The target is a tautomerase family protein from a Chloroflexota bacterium.

Target sequence: MINYTCIVQEGVVPNDLRAKLAANIKRISASVLDIDADSIPLEYSEIRNGFGFRGGEVSTTSMIRGQLTEPIDQETREDFMKQLLDMWRAETGCSVDELIVSVRDPQ

Starting nanobody, numbered sequentially along its chain: EVQLVESGGGLVQPGGSLRLSCVGSGRSANSYDVGWYRQAPGQEPEFLARISLLDGITYADSVKGRFTISRDLAKSTVYLQMDYLKPEDTAVYYCNAYNPFRGRTAWGQGTQVTVSS

The two are predicted to dock like this:
Amino acid sequence: MINYTCIVQEGVVPNDLRAKLAANIKRISASVLDIDADSIPLEYSEIRNGFGFRGGEVSTTSMIRGQLTEPIDQETREDFMKQLLDMWRAETGCSVDELIVSVRDPQ
Amino acid sequence: EVQLVESGGGLVQPGGSLRLSCVGSGRSANSYDVGWYRQAPGQEPEFLARISLLDGITYADSVKGRFTISRDLAKSTVYLQMDYLKPEDTAVYYCNAYNPFRGRTAWGQGTQVTVSS
């Protein structure tokens, strides 16, 4: 199982795209983990304009933050994160410098 | 595991149309790449169309413009609409589900399409 918090900046990822992004994250996750996509919790956390920096400037960077309930091997994790990255960039047009993807094992 | 059942085959006259259905069931039934293939007697299987996990679509040149693949996620069903059918389209048609992350495949049992006067 996995759950997500996706961090987005106000005004950077259009609201009408966020449902599609969430659905795609869940379908990729379901394929990788062999679970039901509809069972995957995902929420957005929006940073107001001017309330976050990256590199000393107002951030335009999004983050996909996945938390696993069981560990996966590193090769699988890297393929998984690359698929999430590629999907998000295809949908949003963002640069590689505007997205962070993390899929973490349990503590 | 996903299980696939094809339906919609039959006898049709040249120039006619058929819609094939590939119904998936089981865990993660909507989380696969799905493809259509056909095999006539004595021939190798031929790829026709694929719809990816994220709805990217690819057609073989031999059927582009005549065949249309689509997916209904609510019904866990992938369709192949076949128009302007020709006698050379006569074959057993198979759907195939492929999980690119786990390397698993599943095939349906096939449905016969016969195009004849």

All structures and changes in binding described here are computed, not measured.

Problem: What do S28D in the binder's CDR1 and L53I in its CDR2 do?

Solution: They are predicted to weaken binding greatly, so the starting nanobody remains the working design. S28 hydrogen-bonds to the backbone of target I35, and L53 rests against target R27 and I28, but the variant has no reliable placement. An aspartate may be repelled by target D34 and D36.

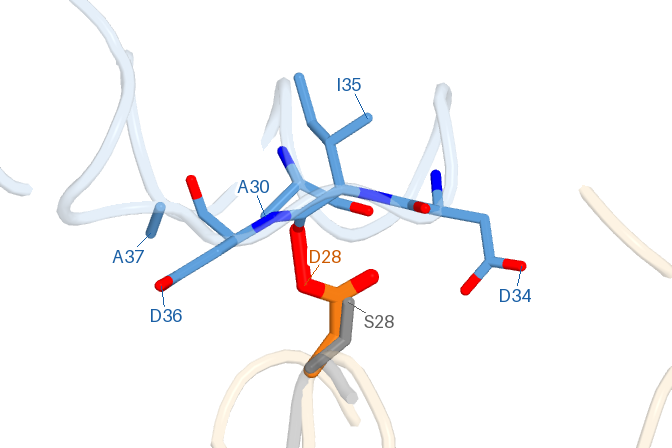
S28D near target D34, I35 and D36, with the old side chain gray, the new one orange and target residues blue. Throughout, dashed lines are the polar contacts of just the one model drawn; a bond that most other predictions lack is treated as absent in the text.

Problem: How do S28N and S31N, both in CDR1, fare?

Solution: Predicted binding is improved, and both are kept. N28 trades the serine's bond for hydrogen bonds to target D34 and the backbone of D34 and D36. Binder N31 retains the contacts with target A30 and S31 and adds bonds to the backbone of A30 and I35. The longer amides probably reach groups that serine cannot.

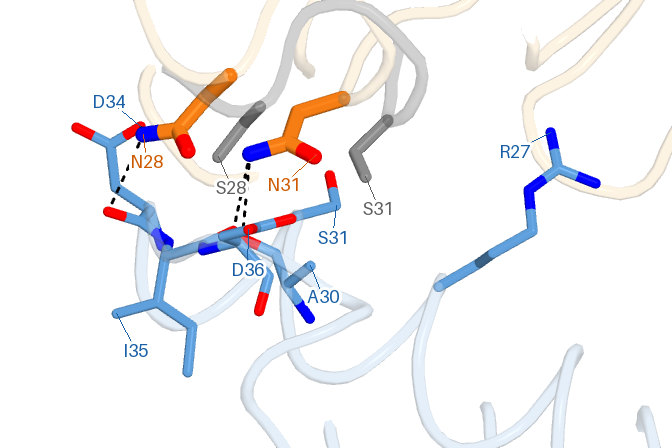
S28N and S31N beside target A30, S31, D34, I35 and D36.

Problem: What follows from L54P in CDR2 with R104G in CDR3?

Solution: The pair ranks far lower than the working design. L54 lies against target N24, I28 and M87, while R104 forms a salt bridge with target D34. No dependable complex emerges, perhaps because both the hydrophobic packing and the charge pair are lost.

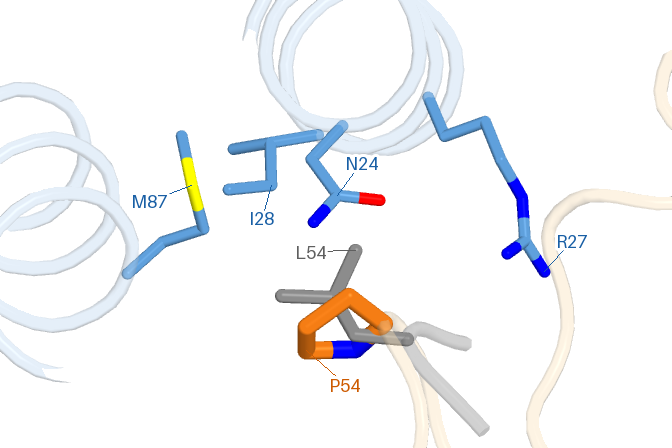
L54P laid onto the earlier pose, with target N24, I28 and M87.

Problem: And L54F with R102K in CDR3?

Solution: Predicted affinity decreases sharply, and the new contacts are uncertain. Phenylalanine may be too bulky for the leucine's patch, and lysine may not reproduce R102's hydrogen bonds to the backbone of target V32 and L33.

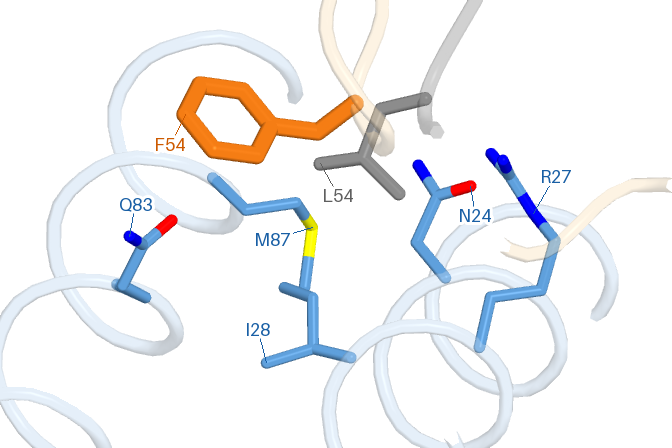
L54F among target N24, I28, Q83 and M87.

Problem: What happens when L53V accompanies the CDR3 substitutions P100K and F101Y?

Solution: This step ranks higher and becomes the working design. P100 has no lasting contact, whereas K100 forms a salt bridge with target D79. Y101 keeps the phenylalanine's packing against target V32, also touches T76, and hydrogen-bonds to D79 and Q83, as its hydroxyl allows. V53 simply preserves the leucine's contacts with target R27 and S31, so the gain plausibly comes from CDR3, though no substitution is tested alone.

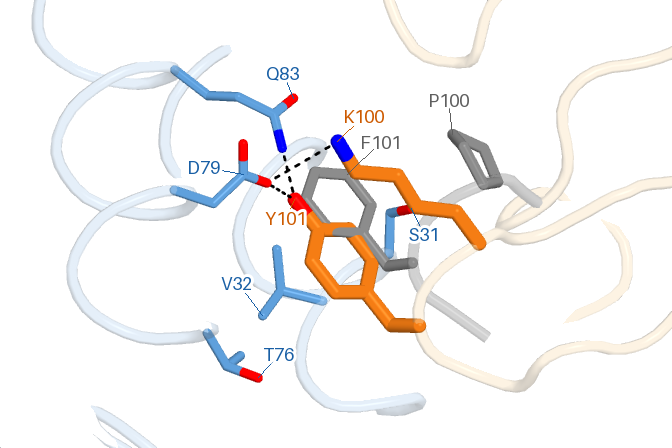
P100K and F101Y with target V32, T76, D79 and Q83.

Problem: How does the binder respond to R27P in its CDR1, plus L54E and Y101R?

Solution: Predicted binding is greatly reduced, with no trustworthy pose. Binder R27 only grazes target D34, so the likelier costs are a charge beside hydrophobic target I28 and M87 and the loss of the tyrosine's ring and hydroxyl.

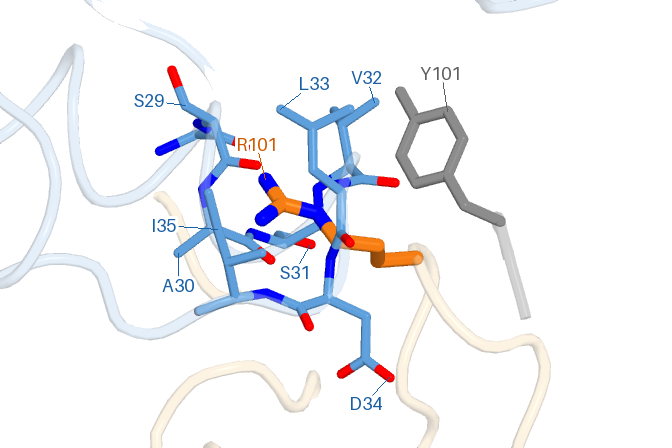
Y101R overlaid on the earlier pose, with target residues I28 through I35.

Problem: What about N99V and K100R in CDR3?

Solution: They are expected to reduce affinity substantially, and the binder's position becomes unclear. N99 hydrogen-bonds to both the side chain and backbone of target S31, which a valine side chain cannot do. That seems more disruptive than K100R, which retains a positive charge for target D79.

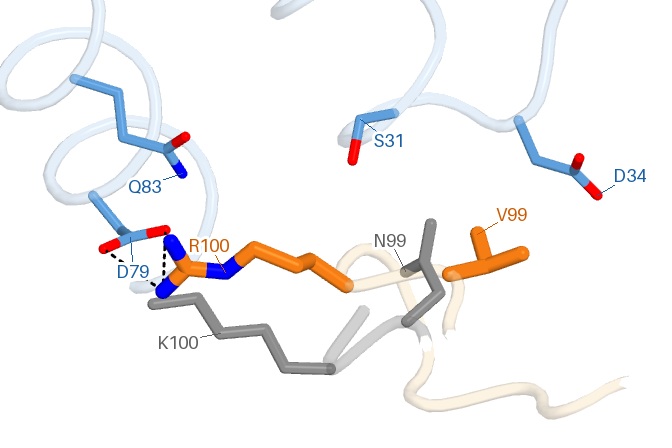
N99V and K100R with target S31, D34, D79 and Q83.

Problem: Where do N31D and L54K leave the design?

Solution: It ranks far lower and lacks a convincing pose. Aspartate cannot donate the hydrogen bonds that binder N31 can offer the target backbone at A30 and I35. Lysine, meanwhile, would bring charge to the largely nonpolar patch that L54 covers.

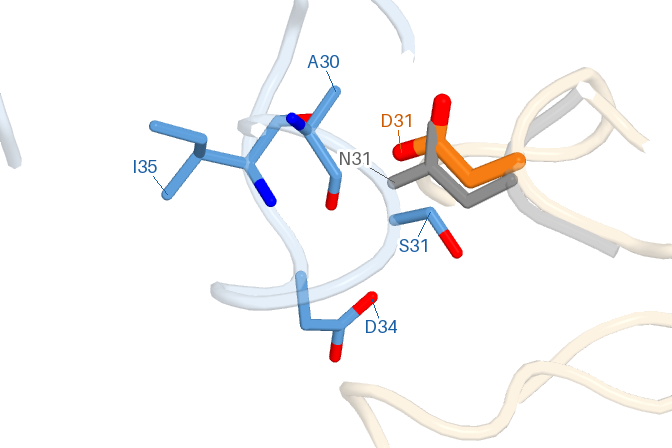
N31D placed on the earlier pose, near target A30, S31, D34 and I35.

Problem: What is the effect of L54M, Y101K and R102S?

Solution: A large decrease in affinity is predicted, without a reliable complex. The step removes Y101's ring and hydroxyl, takes away R102's current salt bridge with target D34, and puts a more flexible chain at position 54. Their shares cannot be separated.

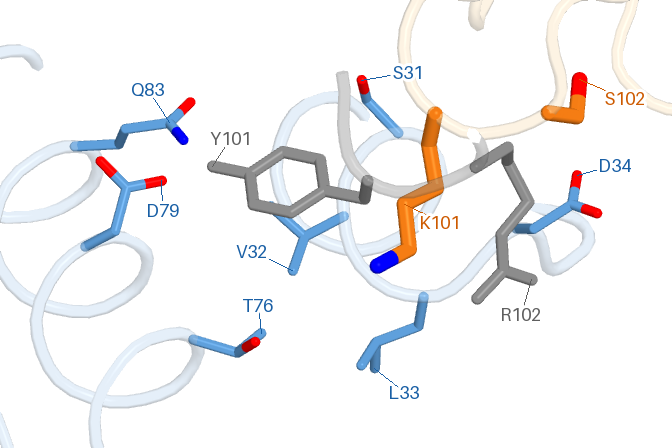
Y101K and R102S with target V32, D34, D79 and Q83.

Problem: Suppose the binder takes R27E and K100R?

Solution: Predicted binding is reduced. R100 keeps the salt bridge with target D79, while E27 loses the arginine's faint touch on target D34. These small contact changes explain little, although a negative charge near that acidic loop may be unfavorable.

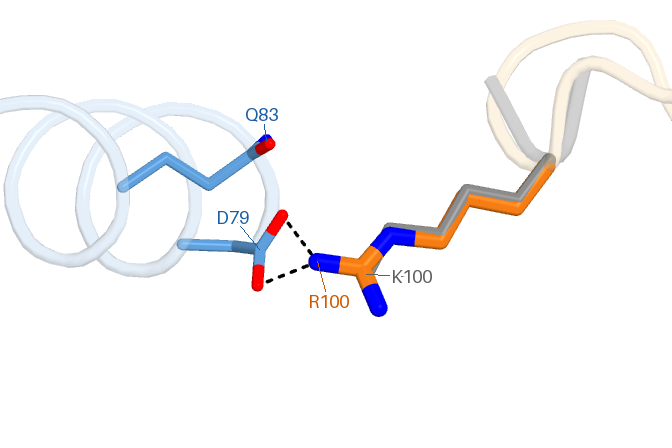
K100R beside target D79 and Q83.

Problem: How does V53D with R102Y compare?

Solution: It ranks far below the working design and cannot be placed with confidence. V53 sits against target S31, where burying an aspartate could be costly. Tyrosine also cannot keep R102's salt bridge with target D34.

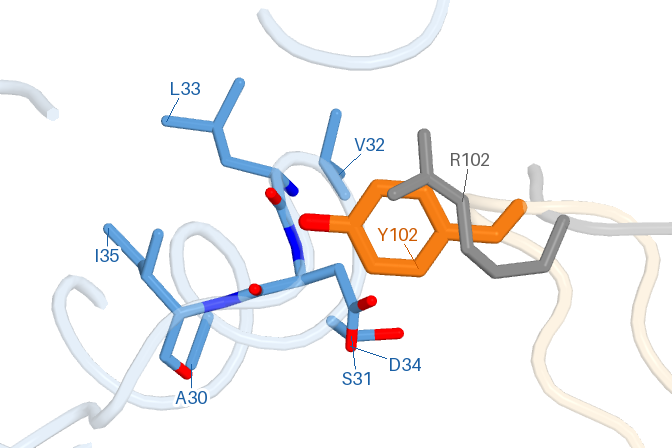
R102Y superimposed on the earlier pose, with target residues A30 through I35.

Problem: What comes of N28Y with D55V in CDR2?

Solution: The pair is predicted to weaken binding. Y28 lies along target D34, I35 and D36 but gives up the asparagine's hydrogen bond to the D34 backbone. V55 loses the salt bridge with target R27. The added packing apparently fails to replace these polar contacts.

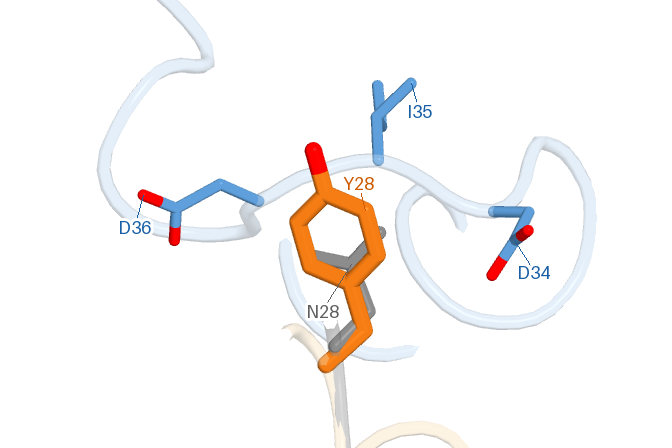
N28Y against target D34, I35 and D36.

Problem: What do D55Y, Y101K and R102Y do together?

Solution: Predicted affinity decreases steeply, leaving no clear binding arrangement. The binder loses the charges that pair with target R27 and D34, along with the tyrosine that bonds to target D79 and Q83. Any of these losses could contribute.

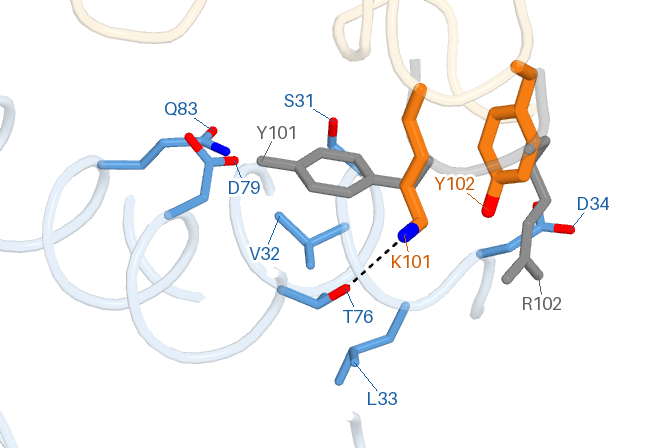
Y101K and R102Y near target V32, D34, D79 and Q83.

Problem: And if D55Y is paired with N99H?

Solution: This is expected to reduce affinity greatly, and the pose is unresolved. The salt bridge with target R27 is again forfeited, and a histidine ring may not fit where N99 bonds to target S31.

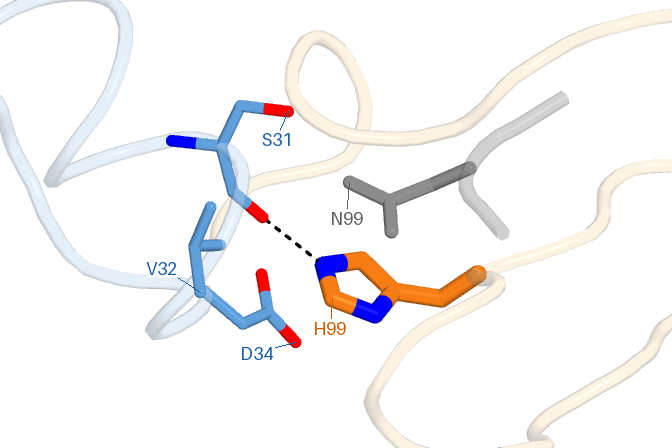
N99H with target S31, V32 and D34.

Problem: How do G56S in CDR2 and T105D in CDR3 fare?

Solution: The variant ranks higher, and both join the working design. Neither position touches the target steadily, before or after. Elsewhere, R102 gains a hydrogen bond to the backbone of target S31, and Y101 loses packing against target D79. The contacts do not clearly explain the gain.

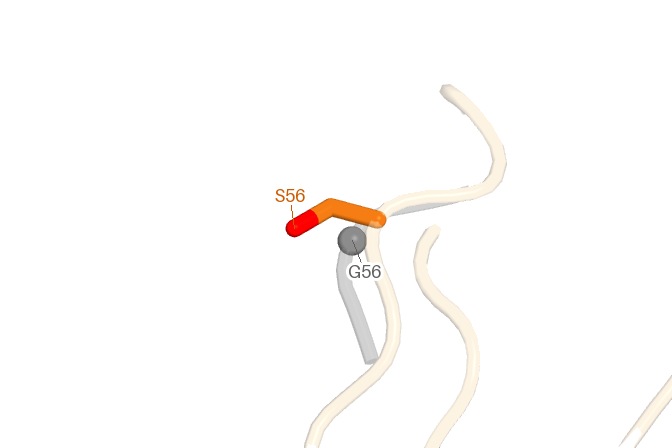
G56S, with no target residue close enough to draw.

Problem: What results from L54I and R102L?

Solution: They are predicted to strengthen binding, and both are kept. I54 covers target N24, I28 and M87 just as leucine does. L102 still rests against target D34 but loses the salt bridge and the bonds to the target backbone at S31 and V32. A better nonpolar fit is possible, though the contacts do not show it. Arginine is evidently dispensable here, so its loss alone is a weak explanation for earlier setbacks.

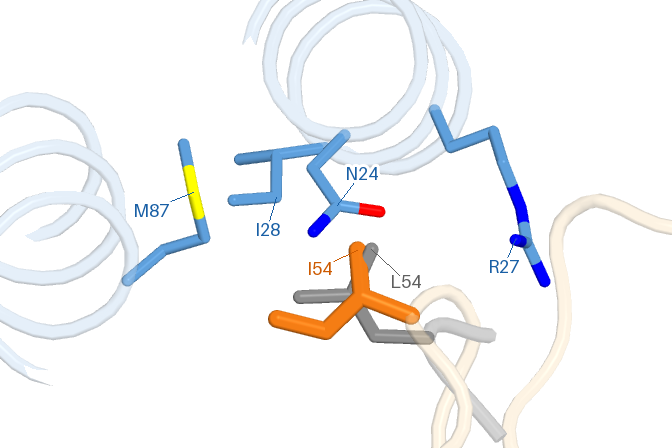
L54I among target N24, R27, I28 and M87.

This working design is the best overall and ranks far higher than the start, with a confidently predicted interface. It carries S28N, S31N, L53V, L54I, G56S, P100K, F101Y, R102L and T105D.

Final sequence: EVQLVESGGGLVQPGGSLRLSCVGSGRNANNYDVGWYRQAPGQEPEFLARISVIDSITYADSVKGRFTISRDLAKSTVYLQMDYLKPEDTAVYYCNAYNKYLGRDAWGQGTQVTVSS

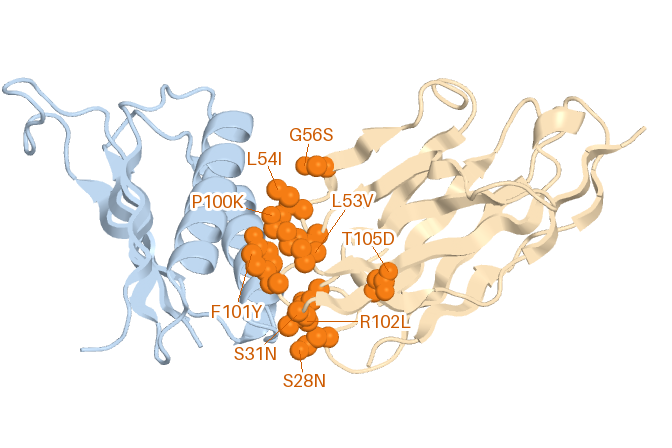
The final complex, with the target pale blue, the binder pale orange and side chains that differ from the start as orange spheres.

The predictions favor asparagines at binder positions 28, 31 and 99, hydrogen-bonding to the target helix at A30 and S31 and the loop at D34 and I35. They favor isoleucine or leucine at 54 against target I28 and M87, and tyrosine at 101 to combine packing with bonds to target D79 and Q83. Complementary charges complete the modelled interface: binder D55 pairs with target R27, binder K100 with target D79, and binder R27 with target D34. Valine suits binder position 53, and 102 can be leucine.

The predictions disfavor designs with acidic residues at binder positions 27, 28, 31 or 53, with charge, proline, phenylalanine or methionine at 54, or with D55, N99 or Y101 replaced. Because every step combines substitutions, these preferences for single positions remain inferences.